# Reviewing a minibinder for a LON peptidase substrate-binding domain

## The starting design and how it sits

The starting design is a 68-residue helical minibinder against a LON peptidase substrate-binding domain-containing protein from a Planctomycetota bacterium. Every structure and binding effect described here is predicted by computation, not measured.

Target sequence: MRPPGQMPLFPLPDHVLLPGVPAPYRVFEPRYRALVRDLLEIAPEQRWLAMPRLAMGWEADYADSPAFLPMASASLVTRIEPAADGQFHILVLGQVRVRLTEIPSSRPYRLASAEVVDDLTAAGEDATASMRRLLGHLTALGDRIDLPPEECARLLAAEDGHAQLVDRLASLLLAKADDRQDVLESRYLPQRIAIIERTLARFSEKQQSIGDRWKPSAN

Starting binder: SISLIIKLIFMLLFLENSKDPDEAEDLLEDIEDQIEESDDEDDEEYKQVKKNILSEAEEVVYFRKENS

A model of the two together, with the target as the first chain:
């Protein structure tokens, strides 16, 4: 799905939406209710928006025009449901990394031009090797909890565009907006994978600390 | 625990790859049950990860109902 060259902005405090990730939102602010009403006037496959993260200090300027970080996911609004008092519930699906440059808006909400940001490709084998190691690691972890290793491997292999799997894992595993923004801004897939691997290692250290009194002999 | 987190991630992947809406709803219930049965309310990071997984599972099921 190809994003348009410009789109409305729906920036929220401390929130980062990654490509491939669905997320629900309640739309209650007048400016963003106008955004949703405008989207209802166009074809469903053209209902794009971007959700850039607000820059530090946004609290003072939130109602006006706080600065935002330019790297974001161009995203589709896949469902719009009216709610009480002219509000909406929407479902948004992250699609692709874009760099945003704000442009003038005649509407209550902001607009930006959007340029698709492709992944940097150094030697392609580095990305392939990193991905194979991650998939092997996940499969091994699944095996330790009695999930069938061939089924887990087949399931991971069925993911079209393994890069999107990494972004989805980041969305699941990373609790902080800062960490999610780091993944979003990492144009080099092995760098994103390294963030995931460090997070998995940190979780493993937590479990090892708790279970030290039951430490198996097979260290 | 990382074991539960990994199990939940694979259950989410199974759910996403299921073409049977009844199977997808059963997997969502299983995810809900696994999270409810877990007793790690003391670790805010694990709680947030579990919430992330459940939220994505719910949205996948909801999305399919609206587009089927």
């Amino acid at each position: 799905m190809r994003p348009p060259g410009q789109m409305p902005l729906f920036p929220l405090p401390d929130h980062v939406l990654l490509p491939g990730v669905p997320a629900p939102y309640r739309v209650f602010e007048p400016r963003y209710r106008a955004l949703v009403r405008d989207l209802l006037e166009i074809a469903p496959e053209q209902r794009w928006l971007a959700m850039p993260r607000l820059a530090m200090g946004w609290e003072a300027d939130y109602a006006d025009s706080p600065a935002f970080l330019p790297m974001a996911s161009a995203s589709l609004v896949t469902r719009i449901e009216p709610a009480a008092d002219g509000q909406f519930h929407i479902l948004v699906l992250g699609q692709v990394r874009v760099r945003l440059t704000e442009i003038p808006s005649s509407r209550p909400y902001r607009l930006a031009s959007a340029e698709v940001v492709d992944d940097l490709t150094a030697a392609g084998e580095d990305a392939t090797a990193s991905m194979r190691r991650l998939l092997g690691h996940l499969t091994a972890l699944g095996d330790r909890i009695d999930l069938p290793p061939e089924e887990c491997a087949r399931l991971l292999a069925a993911e079209d565009g393994h890069a999107q799997l990494v972004d989805r894992l980041a969305s699941l595993l990373l609790a902080k907006a800062d960490d999610r923004q780091d993944v979003l801004e990492s144009r080099y897939l092995p760098q994103r994978i390294a963030i995931i691997e460090r997070t998995l290692a940190r979780f493993s250290e937590k479990q090892q600390s708790i279970g030290d009194r039951w430490k198996p002999s097979a260290n | 625990s990382i074991s539960l987190i990994i199990k939940l991630i694979f259950m989410l992947l199974f759910l996403e790859n299921s073409k049977d809406p009844d199977e997808a709803e059963d997997l969502l219930e299983d995810i809900e049950d696994q999270i409810e049965e877990s007793d790690d309310e003391d670790d805010e990071e694990y709680k947030q990860v579990k919430k992330n997984i459940l939220s994505e599972a719910e949205e996948v099921v909801y999305f399919r109902k609206e587009n089927s």

The binder's helix 1 lies along a largely hydrophobic helical surface of the target that includes Leu141, Ile145, Leu155, Leu172 and Leu173. Its helix 3 runs from the target's Arg202, Phe203 and Lys206, past Leu172, to a group of strands bearing Pro22, Pro24, Arg79 and Leu91. Each round makes one substitution in the binder and compares it with the baseline, the best design so far.

## The middle of helix 1

Round 1 makes F10Q. The binder's Phe10 sits among the target's Leu138, Gly142, Leu147, Cys152 and Leu156. Predicted affinity decreases sharply. Gln10 touches only Ile145, and the binder's Phe14 and Asn17 lose contact with the target's Leu155. A polar amide is probably a poor occupant for this greasy pocket.

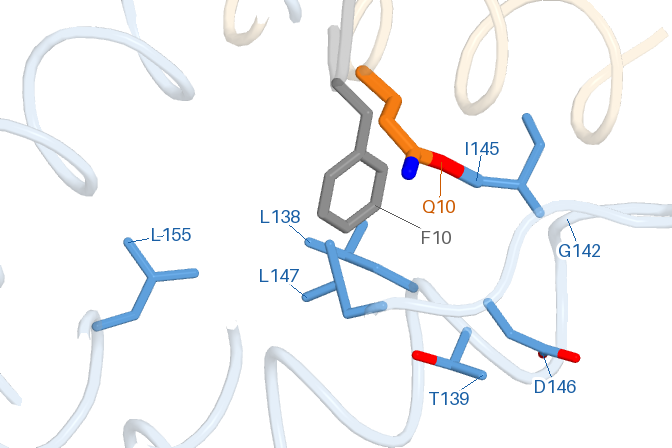
F10Q near the target's Leu138, Gly142, Ile145 and Leu147, with the old side chain gray, the new one orange and target residues blue. Throughout, dashed lines are the polar contacts of just the one model drawn; the text follows the consensus of the predictions, so the two can differ.

Round 2 tries I9S next door, where the binder's isoleucine rests against the target's Leu169 and Leu173. The modelled interface deteriorates badly. Ser9 reaches only Leu172, while the binder's Phe10 slips away from Cys152 and Leu156. Losing hydrophobic bulk here seems to unsettle the neighboring pocket too.

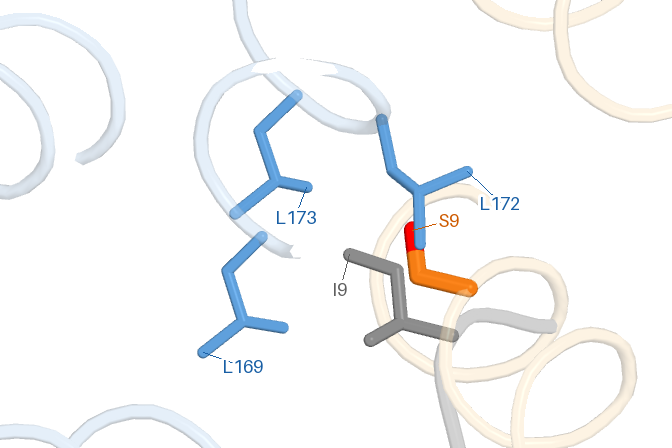
I9S beside the target's Leu169, Leu172 and Leu173.

In round 3, F10A reduces the ring in the target's Leu147 and Cys152 pocket to a methyl group. The variant underperforms in silico, though by less than the glutamine does. Ala10 only grazes Ile145 and Leu147. Leaving the pocket empty appears costly in itself, even with no polar group introduced.

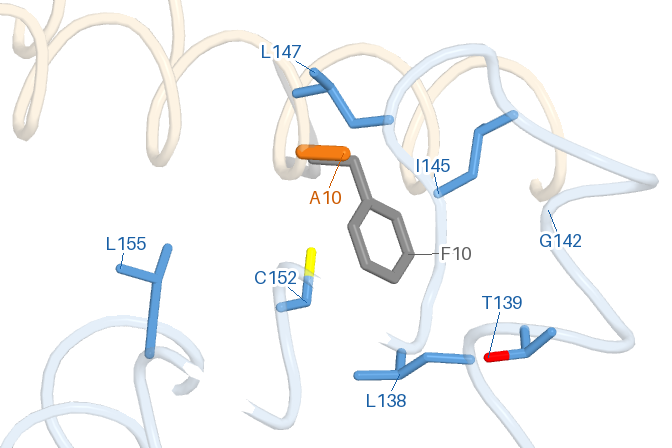
F10A with the target's Leu138, Ile145, Leu147 and Cys152.

## The start of helix 3

Round 4 reverses a charge with E45R. The binder's Glu45 forms salt bridges with the target's Arg202 and Lys206 and leans on Phe203. The substitution is computed to be strongly unfavorable. Arg45 keeps the Phe203 contact but brings positive charge close to both basic residues, and the binder's Asn52 loses its hydrogen bonds to the backbone of Ser171 and Leu172. Repulsion in place of attraction is the likely cause.

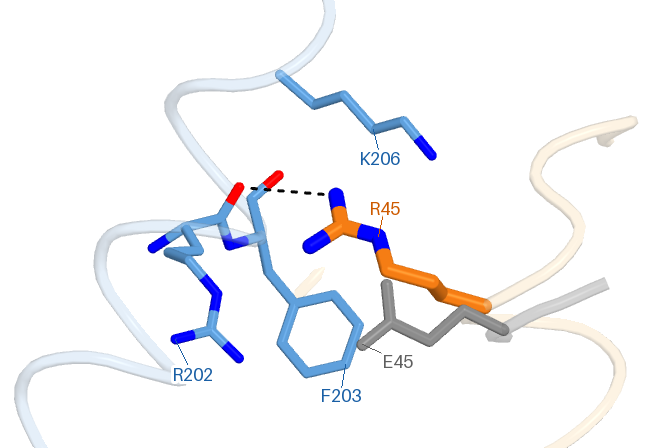
E45R facing the target's Arg202, Phe203 and Lys206.

## The pocket around binder position 10

Round 5 tests F10L, putting an aliphatic side chain where the ring spans the target's Leu138, Gly142, Leu147, Cys152 and Leu156. Predicted affinity decreases. Leu10 retains Leu147 and Leu156 but misses the rest, which suggests that the pocket needs size and shape as well as hydrophobicity.

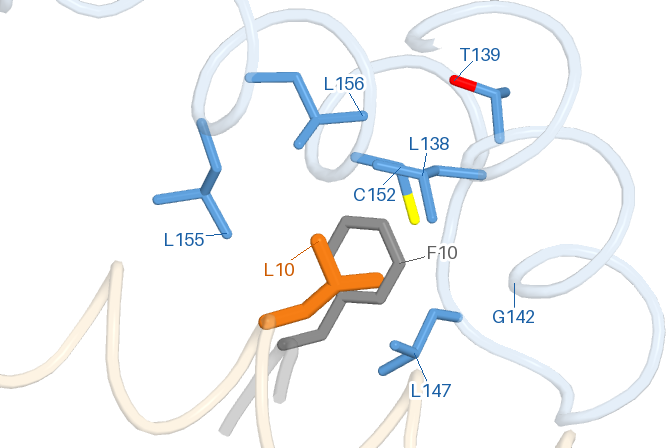
F10L among the target's Leu138, Leu147, Cys152 and Leu156.

F10H, in round 6, replaces the phenyl ring in that same pocket with an imidazole. The modelled interface deteriorates. His10 contacts only the target's Leu147, and the binder's Phe14 and Asn17 come away from Leu155. Histidine is aromatic but smaller and more polar, so the results here point to a need for a large nonpolar side chain.

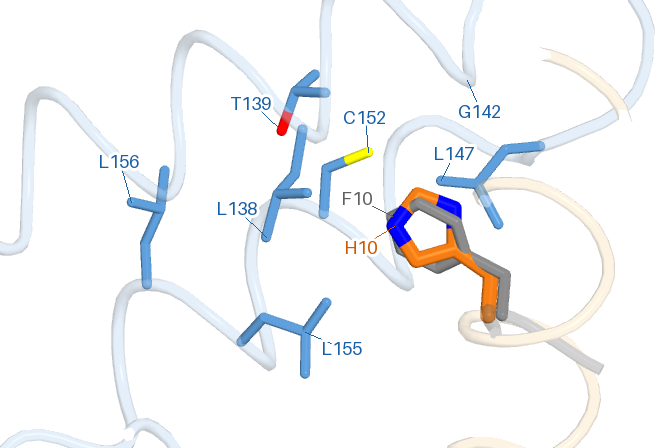
F10H among the target's Leu138, Leu147, Cys152 and Leu156.

## Beside the target's Phe203 and Lys206

Round 7 introduces Y46E. The binder's Tyr46, in helix 3, lies against the target's Phe203 and Lys206 and hydrogen-bonds to the backbone of Phe203. Predicted affinity increases, and Y46E enters the baseline. Glu46 keeps only the side-chain contact with Phe203, which the binder's Ile5 now touches too. Extra negative charge may suit this basic patch, but Glu46 shows no salt bridge, so the contacts do not fully explain the gain.

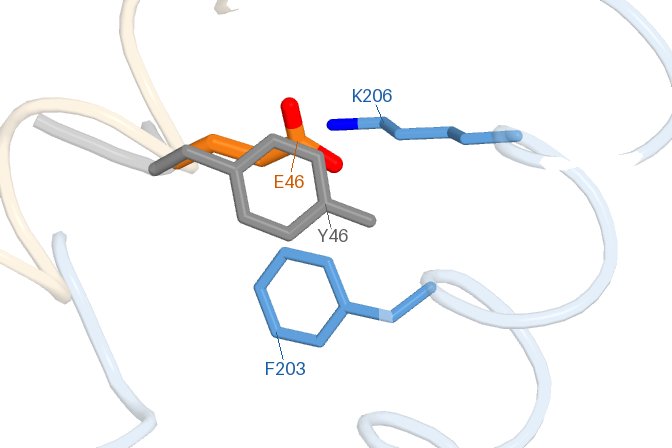
Y46E beside the target's Phe203 and Lys206.

## The first half of helix 1

Round 8 applies I9Q to the new baseline, in which the binder's Ile9 meets the target's Leu169, Leu172 and Leu173. The variant underperforms severely in silico. It cannot be placed reliably on the target, so there are no new contacts to interpret. Since serine also fares badly, polar side chains probably do not suit this leucine cluster, whether short or long.

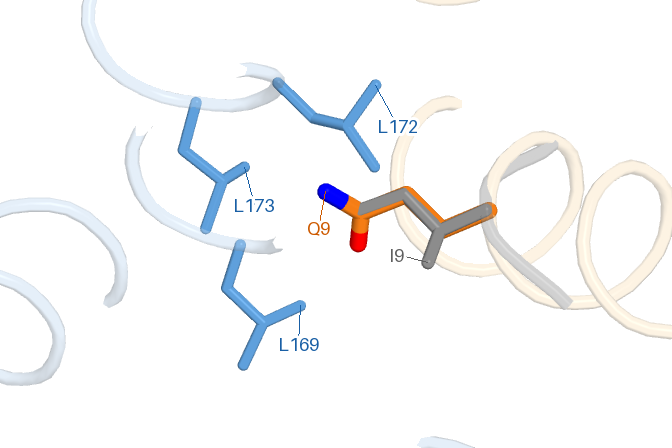
I9Q, overlaid on the earlier design's pose, with the target's Leu169, Leu172 and Leu173.

Round 9 makes I2R. The binder's Ile2 nestles among the target's Leu141, Leu200, Phe203 and Ser204, with a backbone hydrogen bond to Gln207. Predicted affinity falls steeply. Arg2 has none of these contacts and ends up near the target's Arg144. Lost hydrophobic burial and charge repulsion probably both contribute.

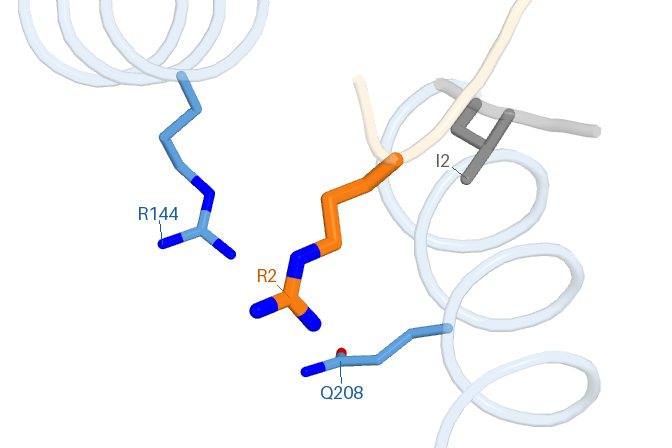
I2R near the target's Arg144 and Gln208, with the old binder overlaid on the new pose.

## Along helix 3

With E45Q, round 10 neutralizes the binder glutamate that pairs with the target's Arg202 and Lys206. The change is computed to be unfavorable. Gln45 still touches Phe203 and hydrogen-bonds to Lys206, but both salt bridges are gone. Because glutamine is nearly the same shape as glutamate, the negative charge itself appears to matter, in keeping with the larger penalty for arginine against the earlier baseline.

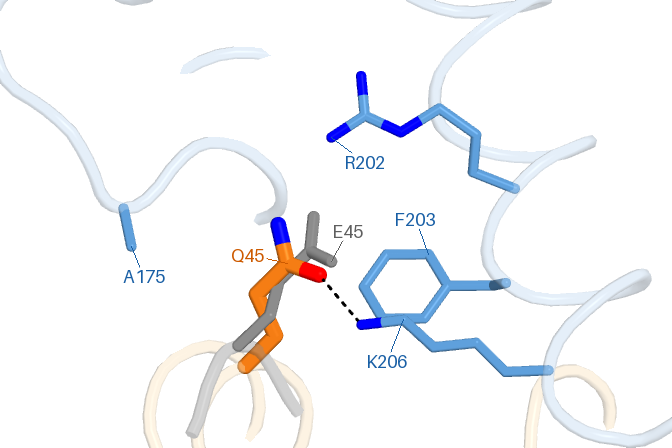
E45Q with the target's Ala175, Arg202, Phe203 and Lys206.

Round 11 moves down the helix to E59I, where the binder's glutamate lies over the target's Pro24 and Leu91. This variant outperforms the baseline in silico, so Y46E/E59I is carried forward. Ile59 keeps those contacts and adds Pro22 and Ala23, while the binder's Glu56 gains a salt bridge with the target's Arg168. A branched hydrocarbon likely covers this nonpolar strand surface better than a carboxylate that has no charged partner there.

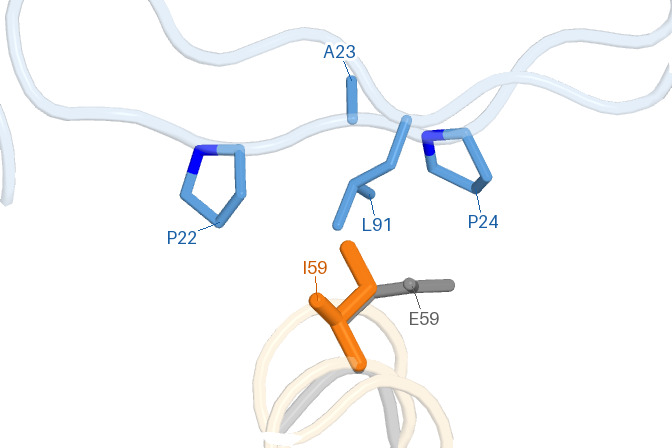
E59I over the target's Pro22, Ala23, Pro24 and Leu91.

## The two ends of helix 1

Round 12 tests E16R on the binder glutamate that forms a salt bridge with the target's Arg168. Predicted affinity is essentially unchanged, and the baseline keeps Glu16. Arg16 pairs with the target's Glu159 instead, while lying against the like-charged Arg168. With both charges on offer, one salt bridge seems to be traded for another.

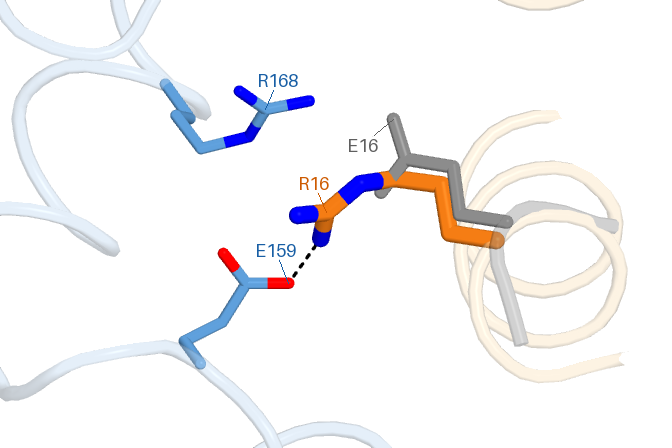
E16R with the target's Glu159 and Arg168.

In round 13, S3L enlarges a binder serine that only brushes the target's Arg144, Ile145 and Gln207. The modelled interface holds level, and the substitution is not adopted. Leu3 makes fuller contact with Arg144 and Ile145, while the binder's Ser1 loses Gln207. Added contact at this edge may be too exposed to count for much.

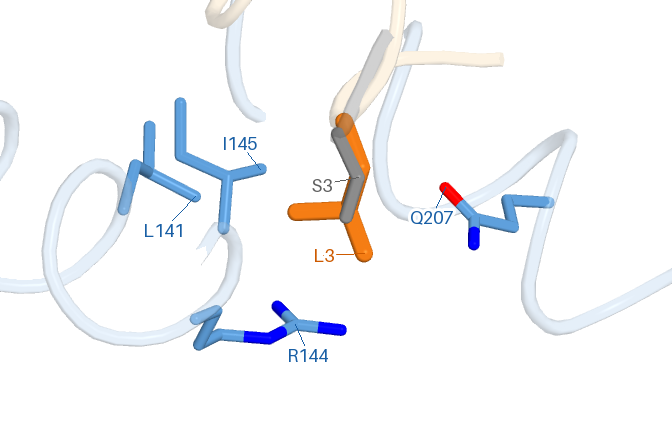
S3L near the target's Leu141, Arg144, Ile145 and Gln207.

## The loop after helix 3

R64V, in round 14, alters a binder loop residue with no consistent target contact. It is computed to be neutral, so Arg64 stays. Val64 also makes no lasting contact, and although the binder's Tyr62 now engages the target's Arg79 and Leu91, no net benefit follows. Position 64 probably lies outside the working interface.

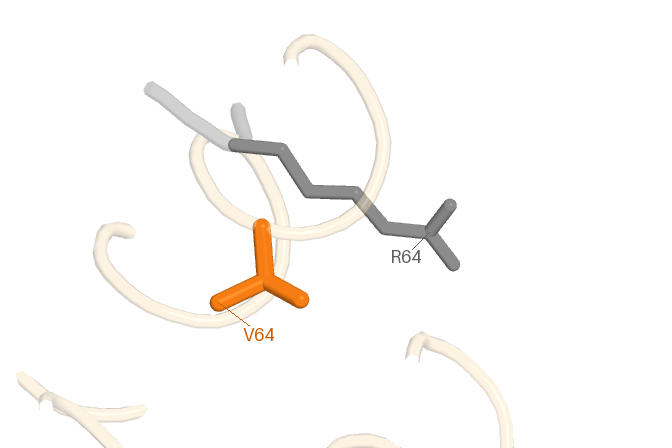
R64V, with no target residue near enough to be drawn.

## Nonpolar side chains on helices 1 and 3

Round 15 makes I2L, swapping isomers at the binder position enclosed by the target's Leu141, Leu200, Phe203 and Ser204. The variant matches the baseline in silico and is not taken up. Leu2 loses Leu200 but preserves the other contacts and the backbone hydrogen bond to Gln207. Read alongside I2R, this suggests that nonpolar character matters more than exact branching.

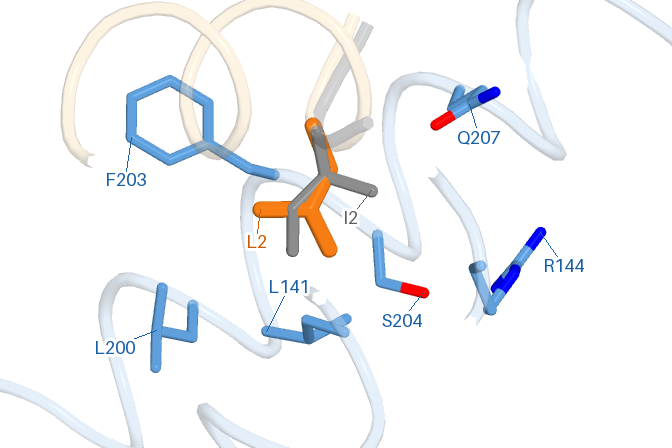
I2L among the target's Leu141, Leu200, Phe203, Ser204 and Gln207.

Round 16 tries F14Q, one helical turn beyond the binder's Phe10, where the ring rests on the target's Leu155. Predicted affinity holds steady, and Phe14 is retained. Gln14 also reaches Leu155. The same exchange is very costly at position 10, so position 14 probably sits at the rim, where a polar tip can stay in water.

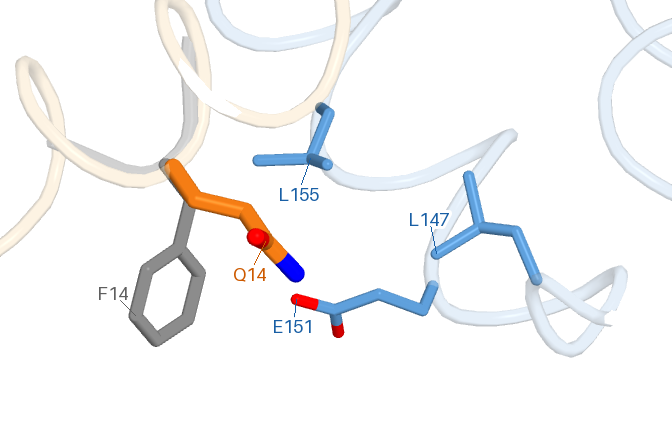
F14Q near the target's Leu147, Glu151 and Leu155.

Round 17 adds a hydroxyl through F63Y, on a binder ring in helix 3 that touches the target's Arg79 and Leu91. The computed effect is negligible, leaving the baseline as it is. Tyr63 has the same partners, and its hydroxyl appears to find no hydrogen bond on the target.

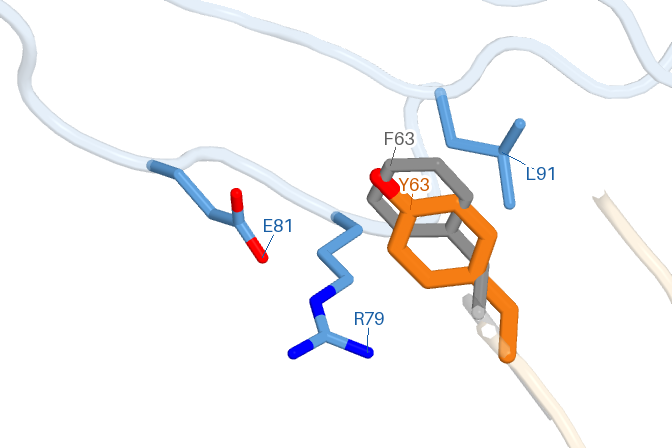
F63Y beside the target's Arg79, Glu81 and Leu91.

## The resulting design

The best design overall is Y46E/E59I. It far outperforms the starting binder in silico, and its interface is predicted with confidence.

Final binder: SISLIIKLIFMLLFLENSKDPDEAEDLLEDIEDQIEESDDEDDEEEKQVKKNILSEAEIVVYFRKENS

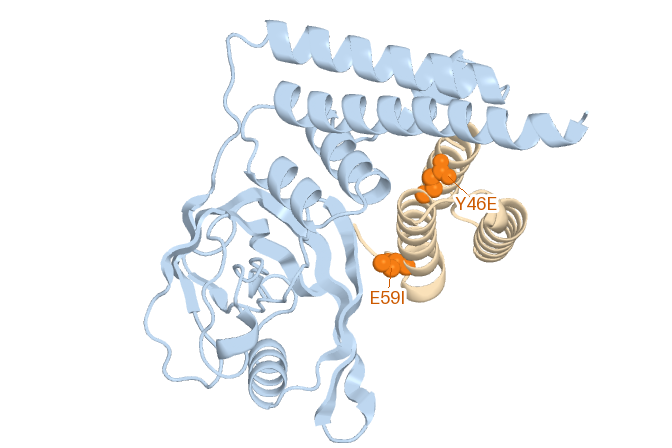
The final complex, with the target pale blue, the binder pale orange and the Y46E/E59I side chains as orange spheres.

## What this target wants from a binder

The predictions favor nonpolar anchors at binder positions 2, 9 and 10. Position 2 takes isoleucine or leucine against the target's Leu141 and Phe203. Position 9 favors isoleucine against Leu172 and Leu173, and position 10 favors phenylalanine over every smaller or more polar residue tried in the Leu147, Cys152 and Leu156 pocket.

On helix 3, the models prefer glutamate at 45 for salt bridges to the target's Arg202 and Lys206, glutamate over tyrosine at 46, and isoleucine over glutamate at 59, covering Pro22, Ala23, Pro24 and Leu91. Binder positions 3, 14, 16, 63 and 64 each tolerate the one alternative tested, without predicted gain.

The predictions argue against polar side chains at 9 and 10, a smaller residue at 10, arginine at 2, and removing or reversing the charge at 45.